# Antibody Fv mutations at a bacterial ferredoxin interface

The starting design was an antibody Fv set against a helix of a bacterial ferredoxin and its neighbouring loops and strand. All structures and outcomes here are computed, and none was measured in a laboratory.

Target: MAIDKVWRDDDINTCVACKICQSFAPRVFKVFDKMIVMPGVDYDKYENEIREAVESCPTGIIKIEHK

Starting design: VH: QVQLPESGPRLVKPSETLSLTCSVSGESISSDDYYWTWIRQHPGKGLEWIGNIYYSGNTYYSPSLKTRLTISIDTSKNQFYLRLNSATAADTAVYYCARDVEPDPGLPDPDSGLDVWGQGTTVTVSS VL: DIVMTQSPLSLPVTPGEPASISCRSSQSLRLKPGTYLLDWYLQKPGQSPQLLIYLHFSRASGVPDRFSGSGSGTYFTLKISRVEAEDVGVYYCMQSLRRPDTFGQGTKVEIK

In silico complex, binder last:
């Protein structure tokens, strides 16, 4: 179940700039004024951490798409 | 040993720009693990978090100061900076720079928090 | 912004006695189950603040075991089991879960 894409869906809600997703997957998510999905990352290496971040995001804005 | 001395003018006139430098010594400012942070403390008052910068240049500014605040970084000089435009007497404070450690979830007992602070520099805004 | 409220704001103590400081947040500080992004800092007279407790209960390097942090959700406590003269200063809780990071008002601990 390889992950192809990870993104923030701003149509659902606004990122509240919390550290939750970064704490699960610091190589994938970095938090500034909002969370940024880091480019050039092999998301398959962090599949479990990304799924935990998706489940734990308080505003539900992290989306993934499988290959 | 990591140290974060602050420097800059101690007296700033109203309407002028308050400018400070934090010099990072004992390690590289270019690190994935840290945010470089400014905090101030008004006379006789508590601590106020102002904003931070990541070594890539990304920032967060406290909403109360966002319209006047710029934080910047020069990795070649191992320094980061605070500029606060249109200073008023309400900006009189001790200003600290600090290193903020982000937890590493791969460690059983990760480090976290503002673990290194500068000595503080007093800035007075007065005519 | 998450509002942090400390109690008491002034705490006179006698050396050798326990002390307790509370901190309440306007929103949950849960980072992960069982883990809260709540720190305690001590500012001794004339000094910069120093990290005392992070992740609500972990002691920073060099901090004596008479200091302990506890709590969950929105309510946290710092305890000093036996206050020493060197423990005087202003204690701050801080949340860094959501930007902007915010401090409590401070609790001034001083000898009676």
């Amino acid at each position: 179940m390889a992950i192809d894409k990870v993104w923030r869906d701003d149509d659902i809600n606004t990122c509240v700039a919390c550290k939750i997703c970064q704490s699960f997957a610091p190589r994938v998510f970095k938090v500034f004024d909002k969370m940024i999905v880091m480019p050039g990352v092999d998301y398959d290496k962090y599949e479990n951490e990304i799924r935990e971040a998706v489940e734990s995001c308080p505003t539900g804005i992290i989306k993934i798409e499988h290959k | 040993q990591v140290q974060l001395p602050e420097s800059g003018p101690r007296l700033v006139k109203p309407s002028e720009t308050l400018s400070l430098t934090c010099s990072v010594s004992g390690e590289s400012i270019s690190s994935d693990d840290y945010y470089w942070t400014w905090i101030r403390q008004h006379p006789g008052k508590g601590l106020e978090w102002i904003g931070n910068i990541y070594y890539s240049g990304n920032t967060y500014y406290s909403p109360s100061l966002k319209t006047r605040l710029t934080i910047s970084i020069d990795t070649s000089k191992n320094q980061f900076y605070l500029r606060l435009n249109s200073a008023t007497a309400a900006d009189t404070a001790v200003y600290y720079c600090a290193r903020d450690v982000e937890p590493d979830p791969g460690l059983p007992d990760p480090d976290s928090g503002l673990d290194v602070w500068g000595q503080g520099t007093t800035v007075t805004v007065s005519s | 912004d998450i509002v942090m409220t400390q109690s008491p704001l002034s705490l006179p103590v006698t050396p050798g006695e326990p002390a307790s400081i509370s901190c309440r947040s306007s929103q949950s500080l849960r980072l992960k189950p069982g883990t809260y992004l709540l720190d305690w800092y001590l500012q001794k007279p004339g000094q910069s603040p120093q990290l005392l407790i992070y992740l609500h209960f972990s002691r920073a390097s060099g901090v004596p075991d008479r200091f302990s942090g506890s709590g969950s959700g929105t309510y946290f406590t710092l305890k000093i089991s036996r206050v020493e003269a060197e423990d005087v200063g202003v204690y701050y809780c801080m949340q860094s879960l959501r930007r902007p990071d915010t401090f409590g008002q401070g609790t001034k601990v001083e000898i009676k």

Numbering runs sequentially along each chain, without an antibody numbering scheme. Heavy-chain tyrosines gathered around target Phe32, heavy-chain Glu102 paired with target Lys19, and the light chain covered the stretch from target Ala17 to Phe24. Each round mutated the parent sequence, the best design up to that point.

## Round 1: heavy-chain Y35G and N58L

Tyr35 in CDR-H1 hydrogen-bonded to target Gln22 and the Val31 backbone. Both it and Asn58 in CDR-H2 rested against target Phe32. For this binder, the pair was predicted to hinder binding. No reliable pose emerged, but glycine plausibly forfeited both the tyrosine's packing and its hydrogen bonds.

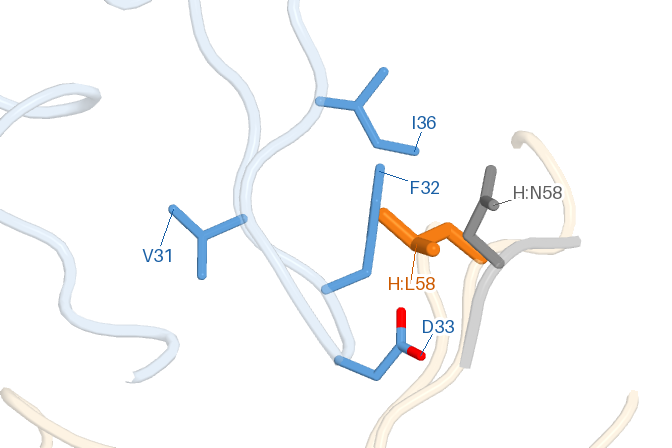
Heavy-chain N58L overlaid on the parent pose near target Phe32, with the old side chain gray, the new one orange and target residues blue. Dashes in these pictures mark polar contacts in a single prediction; only those that persist from model to model count as bonds in the text.

## Round 2: heavy-chain N58S and E102R

Asn58 touched target Phe32, while Glu102 in CDR-H3 formed a salt bridge with target Lys19 and a hydrogen bond to Gln22. Under these mutations, the modelled interface became weaker. The pose was uncertain, though arginine would be expected to repel the lysine that glutamate had attracted.

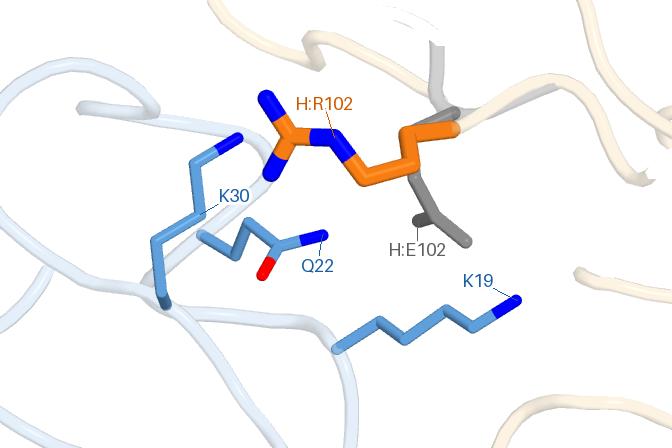
Heavy-chain E102R overlaid on the parent pose, with target Lys19, Gln22 and Lys30.

## Round 3: heavy-chain E102R and light-chain L97G

The same charge reversal accompanied a mutation of Leu97 in CDR-L3, whose backbone hydrogen-bonded to that of target Lys19. When both were introduced into the parent sequence, predicted binding was weakened. The Fv could not be placed confidently. The recurrence cast suspicion on E102R, although glycine may also have loosened the light-chain loop.

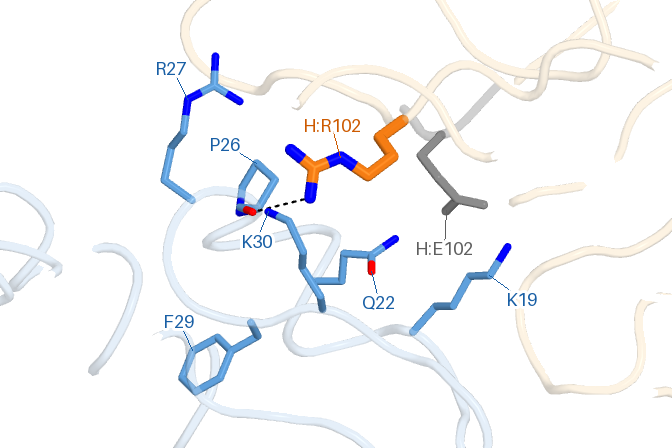
Heavy-chain E102R among target Lys19, Gln22, Pro26, Arg27 and Lys30.

## Round 4: heavy-chain E102D and light-chain L31I

Glu102 engaged target Lys19 and Gln22, and Leu31 in CDR-L1 lay against target Lys19 and Ser23. These mutations were computed to be about binding-neutral, and the parent sequence stayed. Asp102 kept the salt bridge and hydrogen bond, while Ile31 kept Ser23. Both lost packing on Lys19, suggesting that charge mattered more there than close fit.

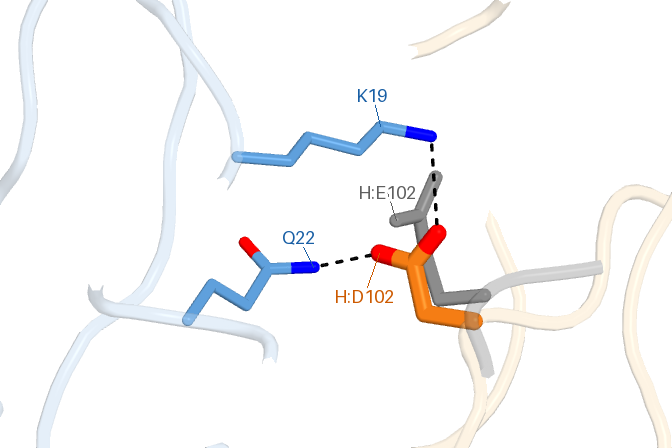
Heavy-chain E102D with target Lys19 and Gln22.

## Round 5: heavy-chain D32S and Y60W

Asp32 in CDR-H1 made a backbone hydrogen bond with target Lys30, and Tyr60 in CDR-H2 leaned on target Phe32 and Asp33. With both replaced, the predicted interface became weaker. Without a dependable pose, lost negative charge and tryptophan's bulk both remained possible causes.

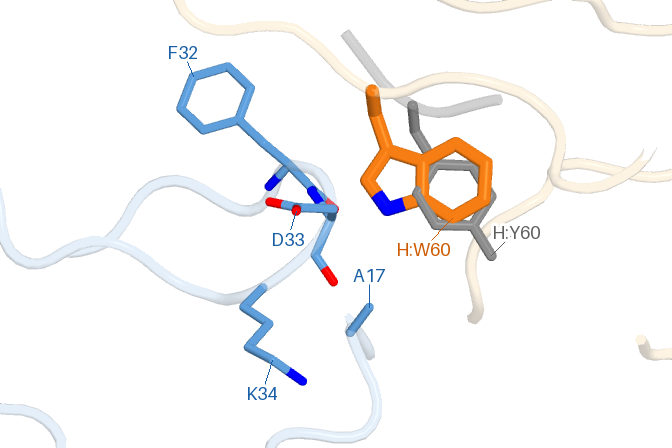
Heavy-chain Y60W near target Ala17, Phe32, Asp33 and Lys34.

## Round 6: heavy-chain Y35D and Y54D

Both tyrosines bordered target Phe32. Tyr35 also bonded to target Gln22 and Val31, and Tyr54 in CDR-H2 covered target Lys30. Introducing the aspartates weakened predicted binding. The geometry was unresolved, but small charged groups are probably poor substitutes for rings around a phenylalanine.

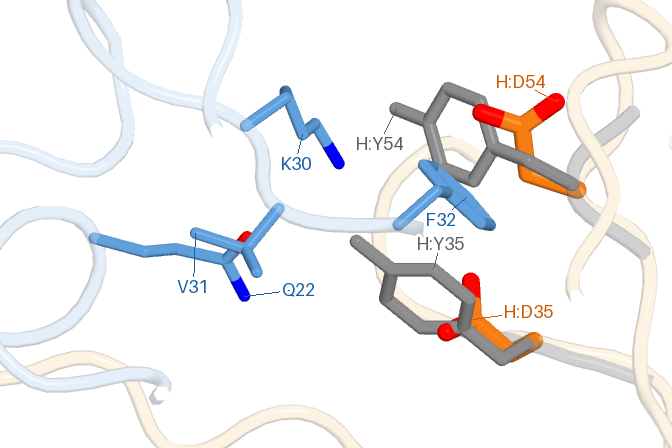
Heavy-chain Y35D and Y54D with target Gln22, Lys30, Val31 and Phe32.

## Round 7: heavy-chain D32G and Y54S

Asp32 and Tyr54 both met target Lys30, and the tyrosine reached Phe32 too. This combination was expected to hinder binding. No trustworthy pose resulted. As in rounds 5 and 6, losing the acid or the ring could have been responsible.

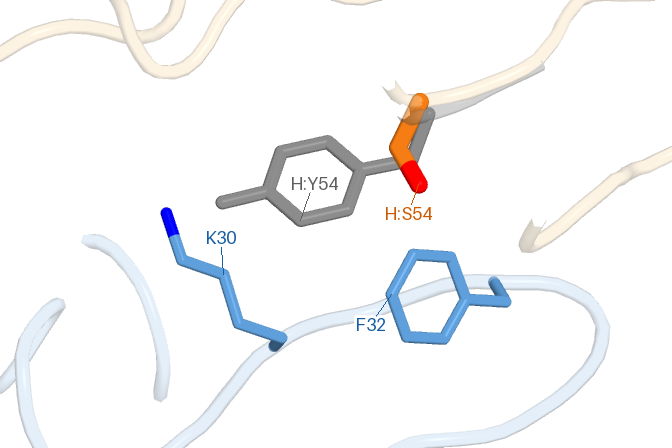
Heavy-chain Y54S overlaid on the parent pose beside target Lys30 and Phe32.

## Round 8: heavy-chain N58S and light-chain R98Q

Asn58 sat against target Phe32, and Arg98 in CDR-L3 against target Cys18. The modelled interface became neither stronger nor weaker, and the parent sequence was retained. Although the pose was doubtful, this apparent tolerance of N58S pointed toward E102R as the liability in round 2.

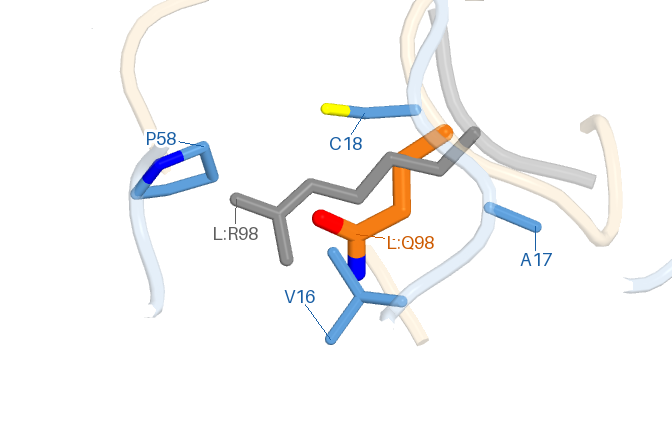
Light-chain R98Q near target Val16, Ala17, Cys18 and Pro58.

## Round 9: heavy-chain Y35G and light-chain R99F

Tyr35 contacted target Gln22, Val31 and Phe32. Arg99 in CDR-L3 packed on target Ala17 and shared a backbone hydrogen bond with it, but lay near the like-charged Lys19. When these mutations were introduced, computed binding was weakened, with no clear pose. Any relief of repulsion may have been outweighed by losing the tyrosine.

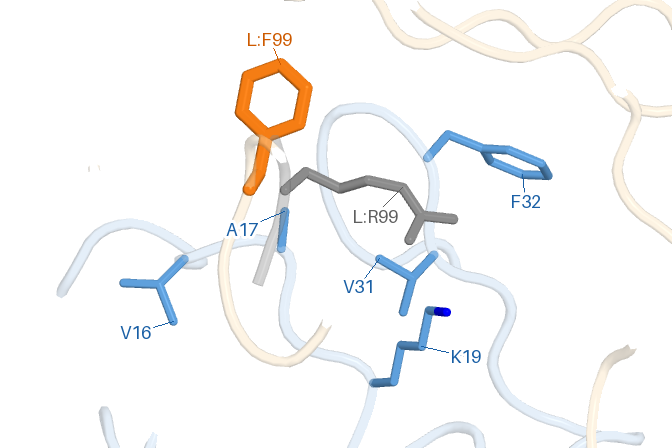
Light-chain R99F overlaid on the parent pose near target Ala17, Lys19 and Phe32.

## Round 10: heavy-chain Y35S and light-chain L31M

Tyr35 spanned target Gln22, Val31 and Phe32, while Leu31 touched target Lys19 and Ser23. The pair was predicted to hinder binding, and placement was again uncertain. Serine's hydroxyl probably could not reach as far as tyrosine's. Glycine, aspartate and serine had now all fared worse here, though always alongside another mutation.

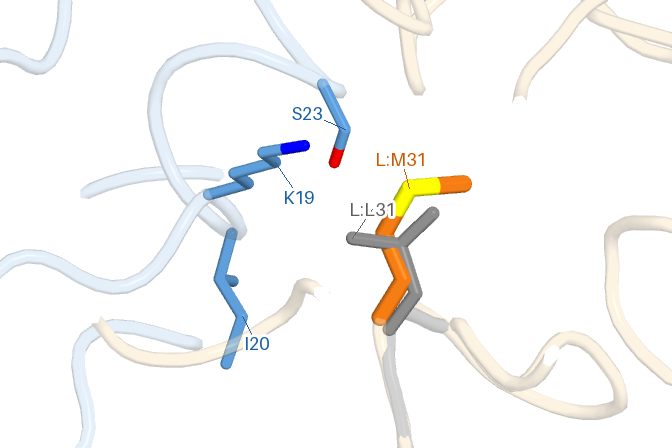
Light-chain L31M overlaid on the parent pose with target Lys19, Ile20 and Ser23.

## Round 11: light-chain L97R

Leu97 held target Lys19 through a backbone-to-backbone hydrogen bond. Under L97R, the modelled interface became stronger, and this variant became the parent sequence.

Arg97 instead hydrogen-bonded to the backbone of target Cys18, plausibly because its long side chain offers donors that leucine lacks. Wider shifts may also have contributed: heavy-chain Asp32 and Tyr54 reached target Arg27 and Met38, respectively, while some packing on Lys19 and the backbone bond to Ala17 disappeared.

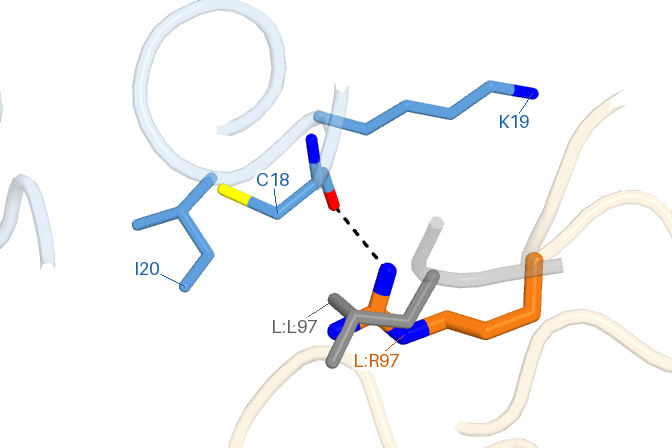
Light-chain L97R with target Cys18, Lys19 and Ile20.

## Round 12: heavy-chain D32E and D104F

Asp32 now touched target Arg27 as well as Lys30, and Asp104 in CDR-H3 lay on target Pro26. When both mutations entered the parent sequence, predicted binding improved, and they were carried forward. Glu32 added a salt bridge to Arg27, probably through its longer reach. Phe104 stayed on Pro26, whose nonpolar ring suits an aromatic partner. Their contributions were not separated.

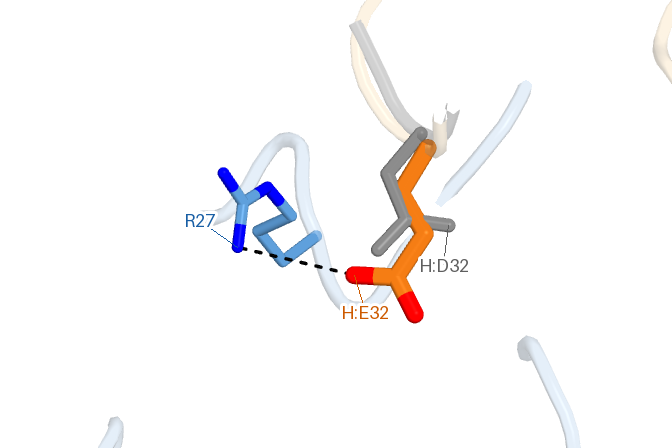
Heavy-chain D32E beside target Arg27.

## Round 13: light-chain S96E and R97M

Ser96 in CDR-L3 made a backbone hydrogen bond with target Lys19, and Arg97 packed and hydrogen-bonded at target Cys18. For this binder, the pair hindered computed binding. Glu96 kept the backbone bond but formed no salt bridge, and Met97 only grazed the target loop. Methionine, like leucine, lacks side-chain donors, which may explain the loss.

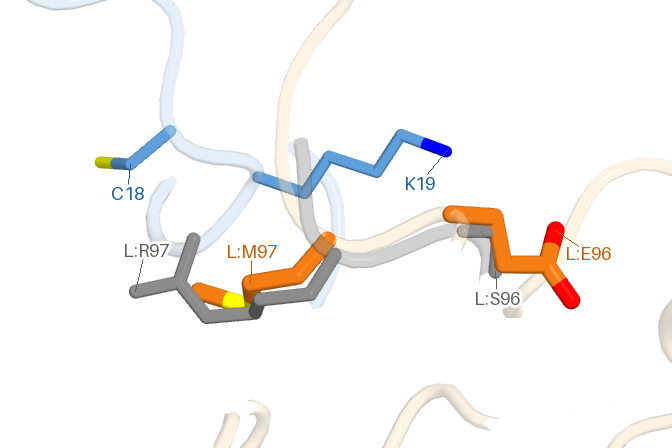
Light-chain S96E and R97M with target Cys18 and Lys19.

## Round 14: heavy-chain P105V and light-chain R99N

Pro105 in CDR-H3 rested on target Ser23, and Arg99 remained near the positive charge of target Lys19. Under these mutations, the predicted interface became much stronger, giving a new parent sequence.

Val105 packed against target Pro26 and Arg27, while Asn99 hydrogen-bonded to the target Phe32 backbone. Heavy-chain Glu102 gained a salt bridge with target Lys30, as Glu32 lost its backbone bond there. Target Ser23 picked up packing from heavy-chain Phe104 and a hydrogen bond from light-chain Lys32. Reduced repulsion and a resettled CDR-H3 could both have helped.

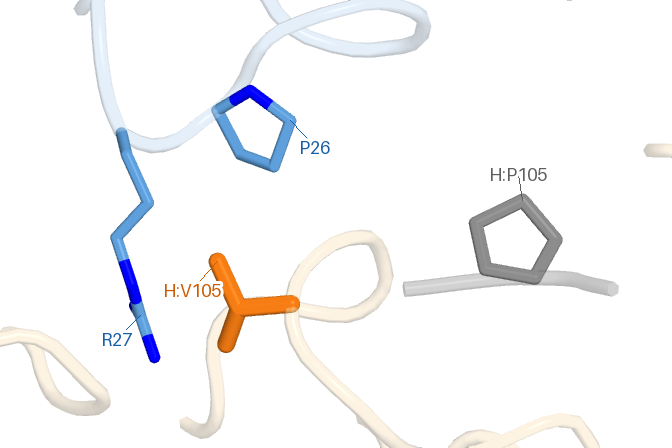
Heavy-chain P105V near target Pro26 and Arg27, with the earlier binder overlaid on the new pose.

## Round 15: heavy-chain Y60H and E102T

Tyr60 lay against target Phe32 and Asp33, while Glu102 contacted target Gln22 and Pro26 and paired with Lys30. Introducing these mutations greatly weakened predicted binding.

His60 kept Phe32 and hydrogen-bonded to Asp33. Thr102 traded the salt bridge for a hydrogen bond and lost its hydrogen bond to Gln22. Heavy-chain Val105 also left target Pro26 and Arg27. Losing the acid was a likely cause, consistent with the arginine and aspartate results, but Y60H could have contributed.

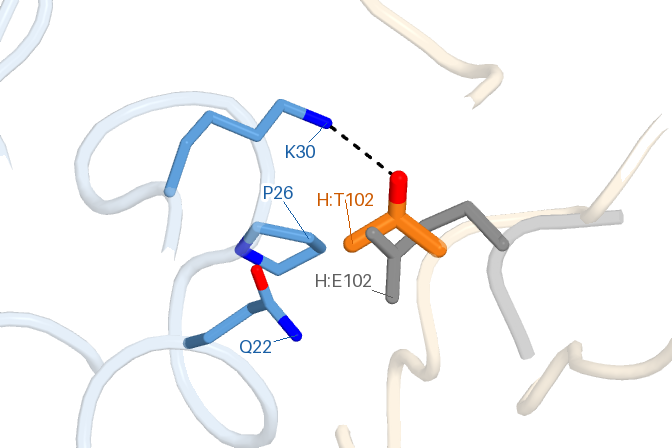
Heavy-chain E102T with target Gln22, Pro26 and Lys30.

## Round 16: light-chain R98I

Arg98 packed on target Cys18 and hydrogen-bonded to the Val16 backbone. R98I was modelled as roughly binding-neutral and was not kept. Ile98 merely brushed target Ala17, but heavy-chain Lys66 gained a salt bridge with target Asp33, and light-chain Asn99 a hydrogen bond to target Lys19. These may have offset the loss.

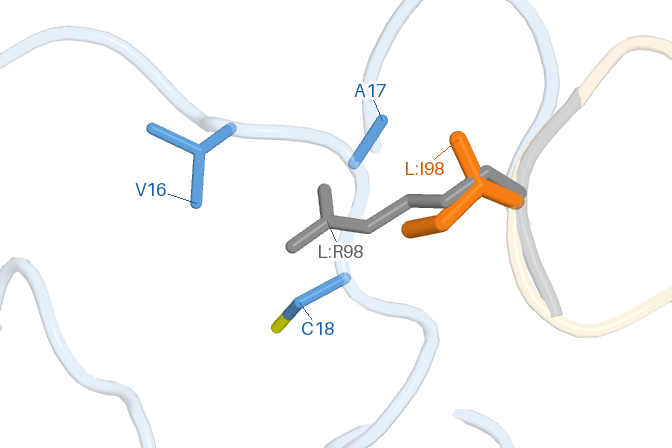
Light-chain R98I beside target Val16, Ala17 and Cys18.

## Final design and the target's preferences

The best design came from round 14 and carried heavy-chain D32E, D104F and P105V with light-chain L97R and R99N. Its interface was confidently modelled, with predicted binding far better than at the start.

Final design: VH: QVQLPESGPRLVKPSETLSLTCSVSGESISSEDYYWTWIRQHPGKGLEWIGNIYYSGNTYYSPSLKTRLTISIDTSKNQFYLRLNSATAADTAVYYCARDVEPFVGLPDPDSGLDVWGQGTTVTVSS VL: DIVMTQSPLSLPVTPGEPASISCRSSQSLRLKPGTYLLDWYLQKPGQSPQLLIYLHFSRASGVPDRFSGSGSGTYFTLKISRVEAEDVGVYYCMQSRRNPDTFGQGTKVEIK

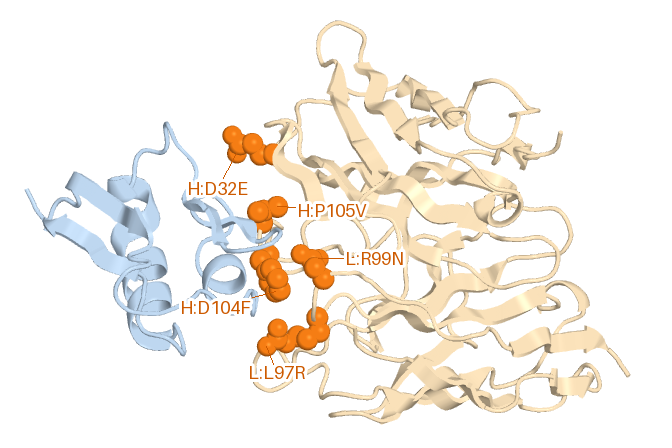
The final complex, with the target pale blue, the binder pale orange and mutated side chains as orange spheres.

On the heavy chain, the predictions favor Tyr35, Tyr54 and Tyr60 around target Phe32, acids at 32 and 102 facing target Arg27 and Lys30, and nonpolar residues at 104 and 105 over target Pro26. On the light chain, they favor a long hydrogen-bond donor at 97 for the target Cys18 backbone and a small, neutral polar residue at 99. Light-chain 98 appeared tolerant.

The predictions argue against shrinking those tyrosines, neutralizing or reversing the charge at heavy-chain 102, and removing the donor at light-chain 97. Most of these preferences were inferred from paired mutations, and L97R was the only gain isolated on its own.